Researcher: The target is a predicted thioesterase from Streptococcus henryi, possibly just one domain of it: MSIFIKHYHTNLEHSAQAMGSGTLQVLSTPSLVAFMENATLSAIEDKISNQETSVGTRMEINHLAASKIGNTIKVVVTEISNNGRQFLFTIEAYDDNKLIGTAKHTRVKVDIDRFLAKVN

The starting design is a 91-residue minibinder: SSAMTIVIEFDPDSPYGISYIPLVLDFLVLYEQIGSPEEAARAFVKRFKERPEVKKMSPEKREKLLEELAKNTFKRNFGLDPDFLLKLLKS

Predicted structure:
């Protein structure tokens, strides 16, 4: 069951391999994680006030299959649970109809000013 | 090809004001391009030191952050020795 879907077009910026290496260009794991995290941000955008943000506190990802650069990745958020401060996500990613990744992800709602004050 | 599982986790109430996820992604980019966890760690620590949010931290806080990241993520997912990473920070 899908709660939220977002599509991501891939290009050489998202490649695991160095540009011009002469090897087949495939989607990098860090790019897949970034797409999944972005999808979760989009899925809860209307639940976060202007004074708040969400911070990713856990990511468990399984990158299951290669995907050619140039393909479009469909990210599907299949579950969201919310306990007021935490959001828990179950995520799948597809290249066409092929499952290429799964994830469990946690985001925590924080006050922007209070959270950034910790950097000092 | 082979499946890869990575687990990244940190306490949102920790004193650092940052998520570990972007830091680990920076390492993964380097790791996929270089292929050696140790060489990727060398490149990663150079970049880690230059991040604006890290440069604002005291040397003590920066060291504790890297130690925590090393123990919670780099050792667990890539077999990297936290002491190796801390040496790189100090060099």
């Amino acid at each position: 069951m899908s709660i939220f879907i977002k599509h991501y077009h891939t290009n050489l910026e998202h490649s695991a391999q160095a540009m011009g290496s002469g090897t087949l260009q495939v989607l990098s794991t860090p790019s897949l994680v970034a797409f999944m995290e972005n999808a979760t941000l989009s899925a809860i955008e209307d639940k976060i006030s202007n004074q708040e943000t969400s911070v990713g506190t856990r990511m468990e990802i399984n990158h299951l299959a290669a995907s050619k650069i140039g393909n479009t990745i469909k990210v599907v958020v299949t579950e969201i649970s919310n306990n007021g401060r935490q959001f828990l996500f179950t995520i799948e990613a597809y290249d066409d109809n092929k499952l290429i990744g799964t994830a469990k992800h946690t985001r925590v709602k924080v006050d922007i000013d209070r959270f950034l004050a910790k950097v000092n | 090809s082979s499946a890869m599982t990575i687990v990244i986790e940190f306490d949102p109430d920790s004193p650092y004001g940052i998520s570990y996820i972007p830091l680990v992604l920076d390492f993964l980019v380097l790791y996929e391009q270089i292929g050696s966890p140790e060489e990727a760690a060398r490149a990663f620590v150079k970049r880690f030191k230059e991040r604006p949010e890290v440069k604002k931290m005291s040397p003590e806080k920066r060291e504790k952050l890297l130690e925590e990241l090393a123990k919670n993520t780099f050792k667990r997912n890539f077999g990297l020795d936290p002491d190796f990473l801390l040496k790189l920070l100090k060099s």

Where does it sit?

Modeller: Its first strand pairs with the target's strand from Thr57 to His63. Its first helix lies against target Pro30, Val33 and Glu37, and its loops approach the target helix bearing Phe115, Lys118 and Val119. The structures and every shift in binding come from computation, and none is confirmed by measurement.

Researcher: The first round makes p.Met57Leu in the binder, at a loop residue that grazes target Val119. What happens?

Modeller: It ranks worse than the starting design, which remains the running best. Leucine rests against Val119, but binder Ser14 loses its hydrogen bond to the backbone of target Lys118. The branched side chain may fit less easily than flexible methionine.

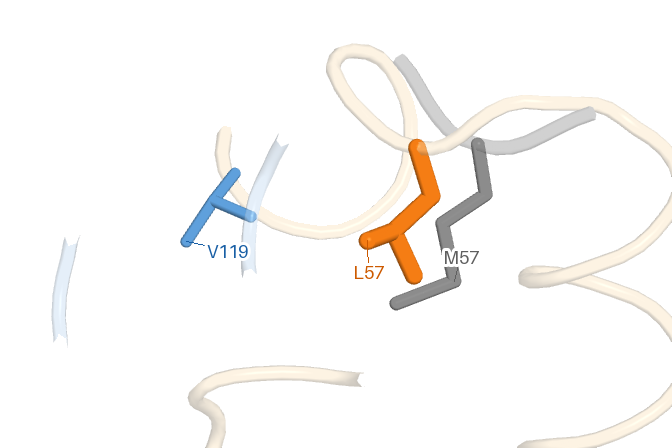
The p.Met57Leu mutation beside target Val119, with the old side chain gray, the new one orange and target residues blue. Here and below, any dashes link polar atoms that lie close in one sampled model; the text goes by what most predictions agree on, which may be fewer bonds.

Researcher: What about p.Phe10Ala? This loop phenylalanine lies against target Val55 and Thr57 and shares a backbone hydrogen bond with Thr57.

Modeller: Predicted binding is far weaker, so it is dropped. The backbone bond survives, but the ring's packing goes, and binder Pro12 loses target Thr57, Val108 and Lys118. In this setting, the ring probably helps position the loop.

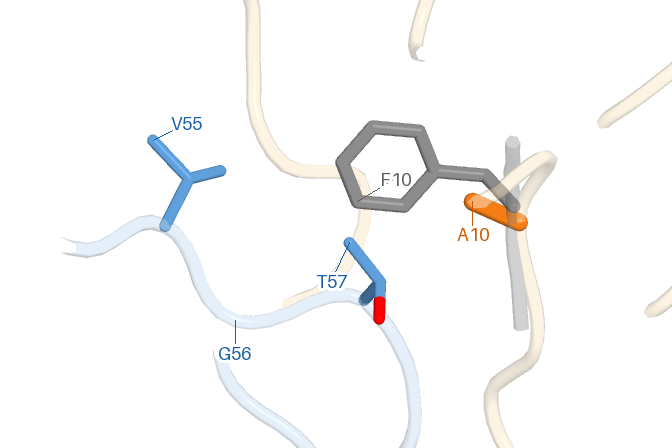
The p.Phe10Ala mutation with target Val55, Gly56 and Thr57.

Researcher: Next is p.Glu9Lys + p.Asp13Leu. Strand residue Glu9 lies along target Arg58 in a salt bridge, and loop residue Asp13 forms another with target Arg85.

Modeller: The pair ranks far worse and is discarded. No reliable placement of the binder emerges. Both acidic partners are gone, and lysine could repel Arg58, but the two effects cannot be separated.

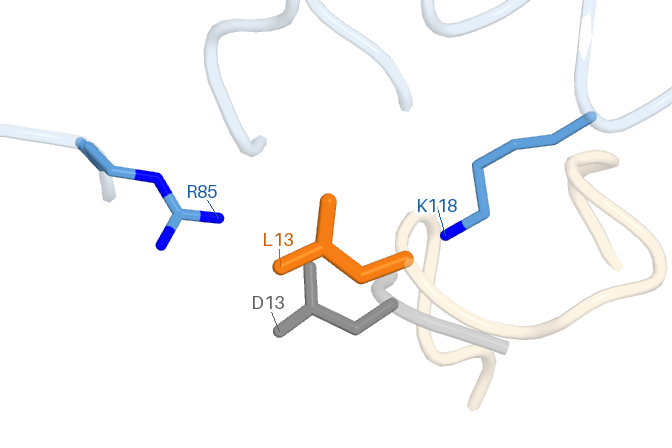
The p.Asp13Leu mutation with target Arg85 and Lys118.

Researcher: And p.Glu53Gln, in the third helix, where glutamate only brushes target Val119?

Modeller: It is predicted to be tolerated, with no gain, so the running best stands. Glutamine settles against Val119, yet neither that contact nor the lost charge seems to matter much.

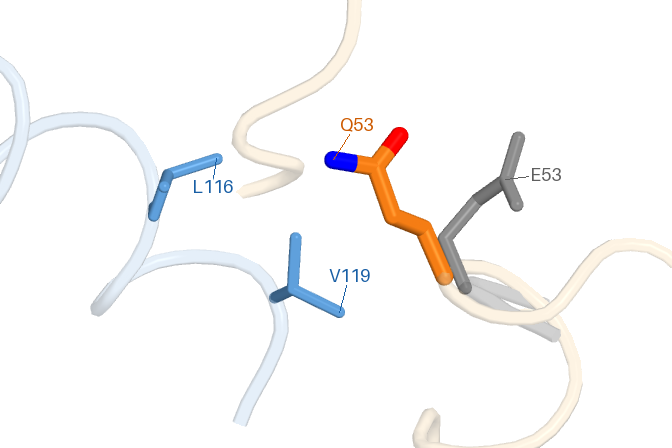
The p.Glu53Gln mutation with target Leu116 and Val119.

Researcher: How does p.Pro15Ala fare? That loop proline has a glancing contact with target Lys118.

Modeller: It ranks about the same and is not kept. Alanine makes no lasting target contact. Binder Asp13 switches its salt bridge from target Arg85 to Lys118, while binder Phe10 loses target Val55 and binder Ser14 loses its bond to Lys118. The loop apparently can rearrange at little cost, so losing that Ser14 bond need not be damaging alone.

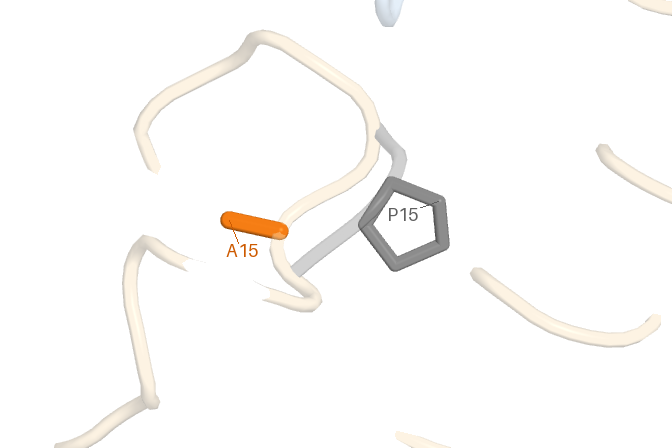
The p.Pro15Ala mutation, with the old binder laid onto the new pose.

Researcher: Now p.Tyr16Phe + p.Gly17Val. Both loop residues skim target Lys118 and Val119, and Gly17 also skims target Phe115.

Modeller: Together they are predicted to impair binding severely and are rejected. The binder's position becomes uncertain. Valine might crowd the target or disfavor a turn that glycine allows, though the missing tyrosine hydroxyl could also contribute.

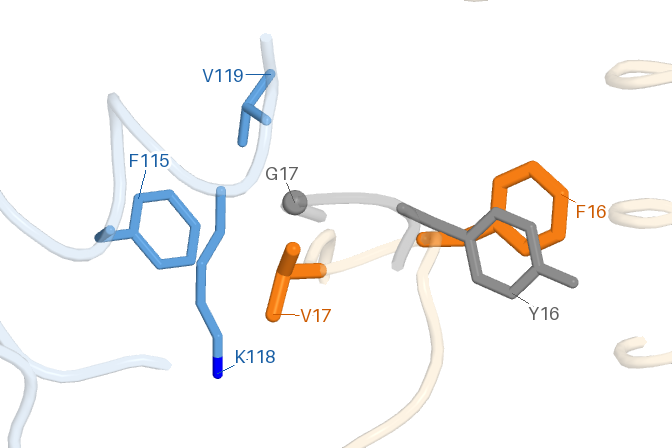
The p.Tyr16Phe + p.Gly17Val mutations with target Phe115, Lys118 and Val119.

Researcher: What of p.Phe10Leu + p.Ile18Lys? Phe10 still contacts target Val55 and Thr57, and loop residue Ile18 lightly touches target Phe115 and Val119.

Modeller: This ranks far worse, with no trustworthy docking, and the start remains the running best. Losing the ring could be responsible, as could putting a charge beside a nonpolar patch.

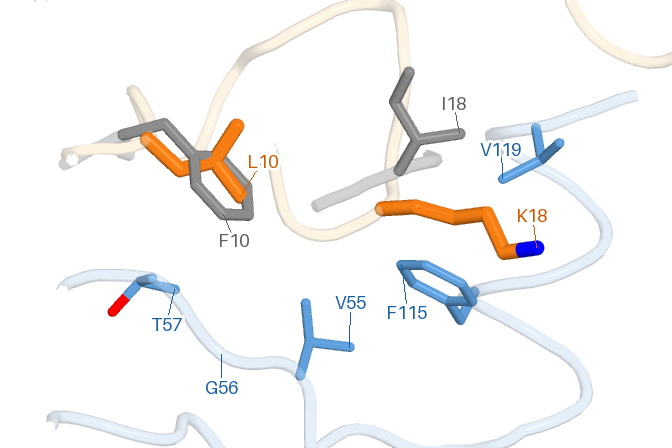
The p.Phe10Leu + p.Ile18Lys mutations with target Val55, Gly56, Thr57, Phe115 and Val119.

Researcher: In the first helix, Glu32 leans on target Ser28 and hydrogen-bonds to both backbone and side chain of target Thr29. What does p.Glu32Pro do?

Modeller: It is predicted to be highly damaging and is set aside. Proline keeps none of those contacts, and binder Ser14 again loses its bond to target Lys118. The mutation likely removes a polar anchor and strains the helix too, since proline lacks a backbone NH.

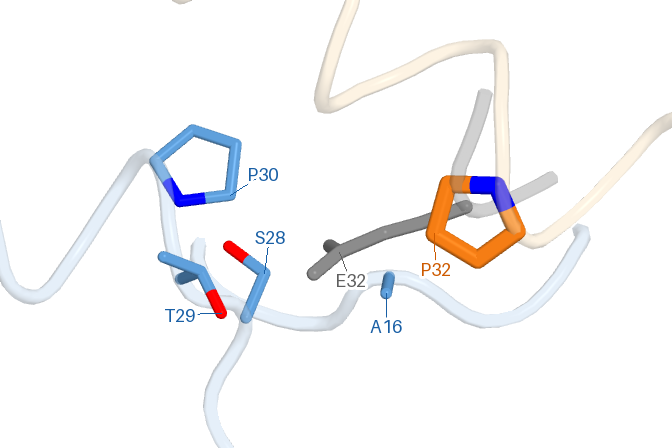
The p.Glu32Pro mutation with target Ala16, Ser28, Thr29 and Pro30.

Researcher: Back at Pro15, just within reach of target Lys118, what about p.Pro15Lys?

Modeller: Predicted binding is essentially unchanged, and proline stays. Lysine has the same faint contact. With alanine also tolerated, this side chain seems to contribute little.

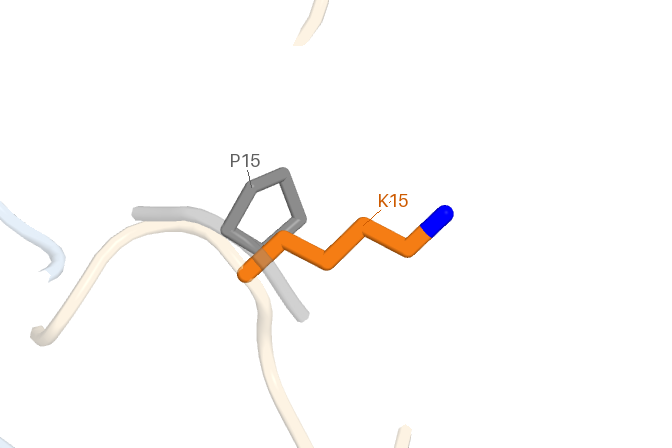
The p.Pro15Lys mutation in the binder's loop.

Researcher: Then p.Tyr20Pro. This tyrosine in the first helix has no persistent target contact.

Modeller: It ranks better and becomes the running best. Pro20 sits against target Thr57, and binder Met57 closes onto target Val119. Meanwhile, binder Phe10 stops packing against target Val55 and Thr57, and binder Pro12 leaves Thr57. Proline suits the start of a helix, so it may steady this turn while taking over the Thr57 surface.

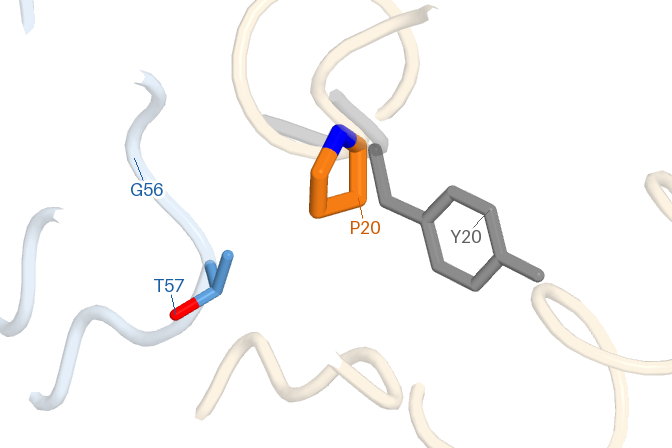
The p.Tyr20Pro mutation with target Gly56 and Thr57.

Researcher: On that background comes p.Ser2Ala, near the binder's N-terminus, where serine grazes target His63.

Modeller: The ranking hardly moves, so serine is retained. Alanine brushes target His63 and Leu64, contacts probably too peripheral to count.

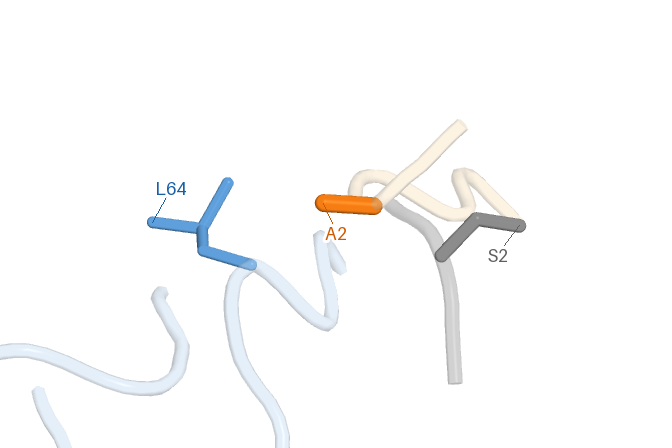
The p.Ser2Ala mutation with target Leu64.

Researcher: What about p.Ile6Trp? This strand residue pairs with target Ile61 through the backbone.

Modeller: Predicted binding is much weaker, and the running best holds. Tryptophan keeps the pairing and adds side-chain contact with Ile61. Elsewhere, binder Pro20 slides from target Thr57 to Gly56, binder Phe10 regains Thr57, and binder Ser19 loses its bond to Gly56. The bulky ring may push the binder out of its seat.

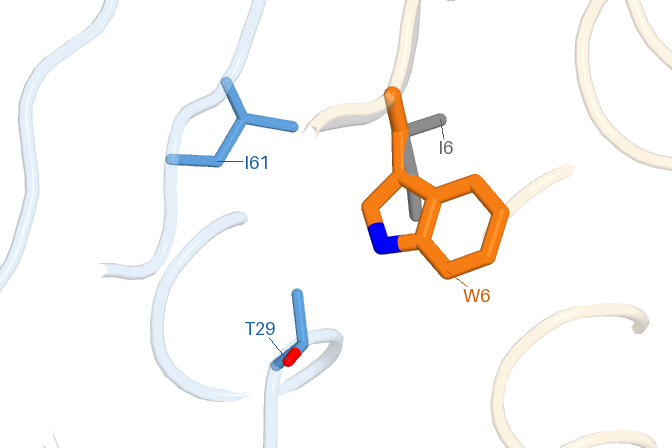
The p.Ile6Trp mutation with target Thr29 and Ile61.

Researcher: And p.Ile6Leu + p.Leu28Val? Ile6 has that backbone pairing, while Leu28, in the first helix, rests on target Pro30.

Modeller: The combination ranks worse and is dropped. Leu6 stays paired and adds packing with target Ile61, and Val28 still reaches Pro30, but binder Met57 loses target Val119. Isoleucine generally favors strands and leucine favors helices, so either replacement could be at fault.

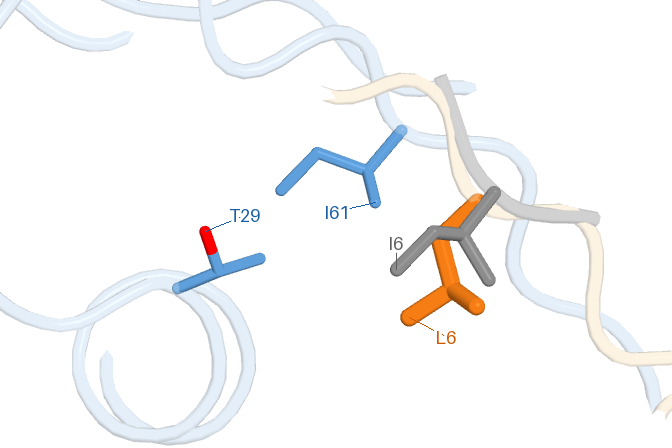
The p.Ile6Leu mutation with target Thr29 and Ile61.

Researcher: Leu25, in the same helix, nestles against target Pro30 and Val33. How does p.Leu25Phe do?

Modeller: It is predicted to impair binding sharply, so leucine stays. Phenylalanine keeps Pro30 but trades Val33 for target Ala34, and binder Glu32 loses its bond to the backbone of target Thr29. The ring seems too large, shifting the helix.

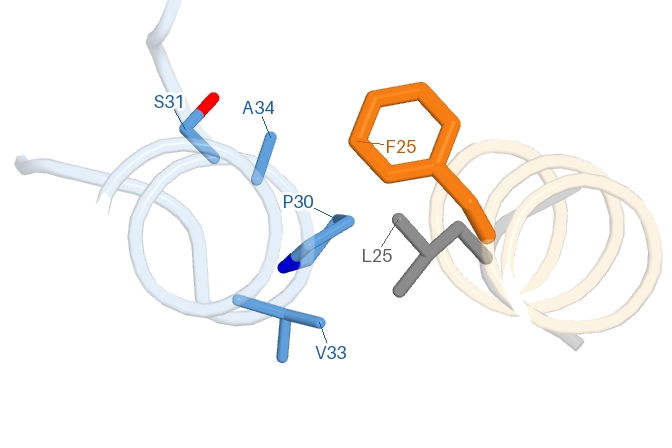
The p.Leu25Phe mutation with target Pro30, Ser31, Val33 and Ala34.

Researcher: Next, p.Phe10Ala + p.Phe84Glu. In the running best, Phe10 has only its backbone bond to target Thr57, and Phe84, in the fifth helix, has no regular target contact.

Modeller: The pair is predicted to be advantageous, and both join the running best. Ala10 keeps the backbone bond, Glu84 stays clear of the target, and binder Ser14 gains a bond to the backbone of target Lys118. The ring had already lost its packing when Pro20 arrived, which may be why alanine is acceptable now. Neither mutation is tested alone on this background, so neither gets the credit.

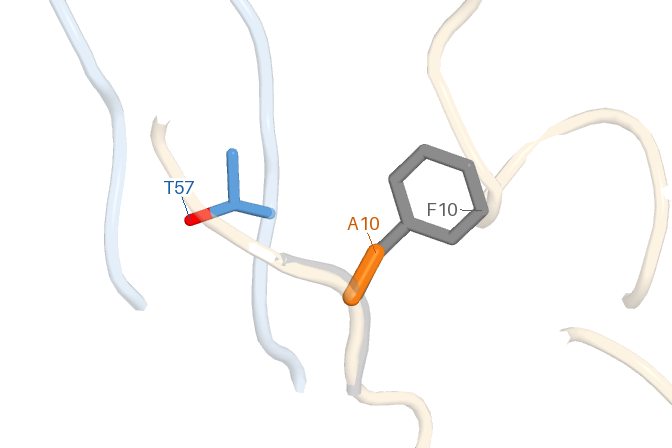
The p.Phe10Ala mutation with target Thr57.

Researcher: What about p.Ile8Gln? This strand isoleucine meets target Met59 through both a backbone bond and side-chain packing.

Modeller: It ranks far worse and is rejected. The binder has no dependable pose. A polar amide is probably a poor partner for methionine, and may also unsettle the binder's strand.

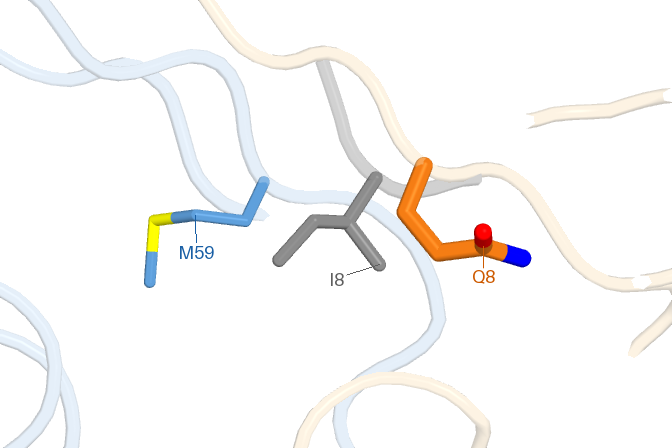
The p.Ile8Gln mutation with target Met59.

Researcher: And p.Ser19Asp, at the loop serine that hydrogen-bonds to the backbone of target Gly56?

Modeller: Predicted binding is stronger, making this the running best. Asp19 gives up that bond and sits near target Glu37, a like charge, so its own contacts do not explain the gain. Binder Ala10 now packs against target Thr57, Ser14 meets target Phe115, and Asp13 bonds to the backbone of target Lys118. Binder Glu9 and Ile21 lose packing with target Arg58 and Met59, respectively. Aspartate may cap the first helix and help organize the loop.

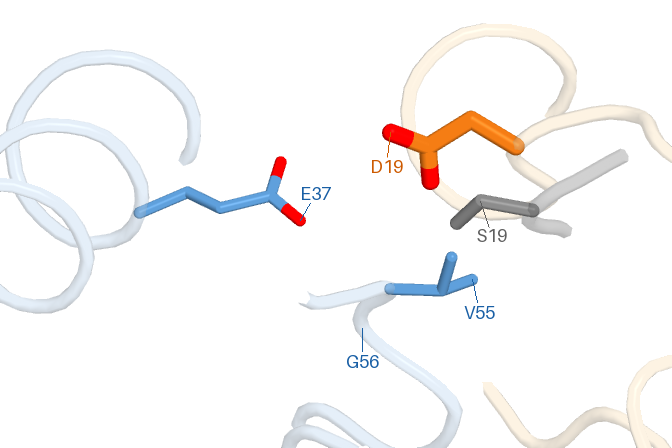
The p.Ser19Asp mutation with target Glu37, Val55 and Gly56.

Researcher: Which design is best overall?

Modeller: The one carrying p.Phe10Ala + p.Ser19Asp + p.Tyr20Pro + p.Phe84Glu. It ranks far better than the start, and its interface is predicted with confidence: SSAMTIVIEADPDSPYGIDPIPLVLDFLVLYEQIGSPEEAARAFVKRFKERPEVKKMSPEKREKLLEELAKNTFKRNFGLDPDELLKLLKS

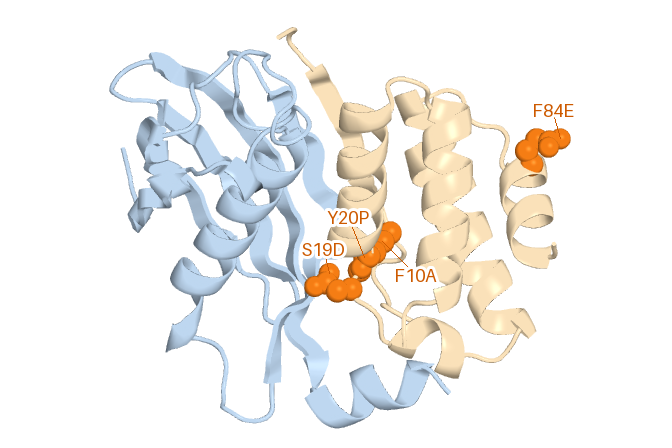
The final complex, with the target pale blue, the binder pale orange and side chains that differ from the start as orange spheres.

Researcher: So what does this target want from a binder?

Modeller: The predictions favor a strand paired with target Thr57, Met59, Ile61 and His63, with isoleucine at binder positions 6 and 8. Acidic Glu9 complements target Arg58, although its contribution is never isolated. Along the binder's first helix, they favor Leu25 and aliphatic neighbors over target Pro30, and Glu32 bonded to target Thr29. Aspartate and proline at binder positions 19 and 20 suit the entry to that helix. The binder's loops reach target Phe115, Lys118 and Val119, with methionine preferred to leucine at binder position 57.

They disfavor large aromatic rings at binder positions 6 and 25, glutamine at 8 and proline at 32, and they suggest caution at 16 to 18. Binder position 10 depends on its surroundings: removing the ring is damaging while it supports the original loop, but alanine fits alongside Pro20 and Glu84.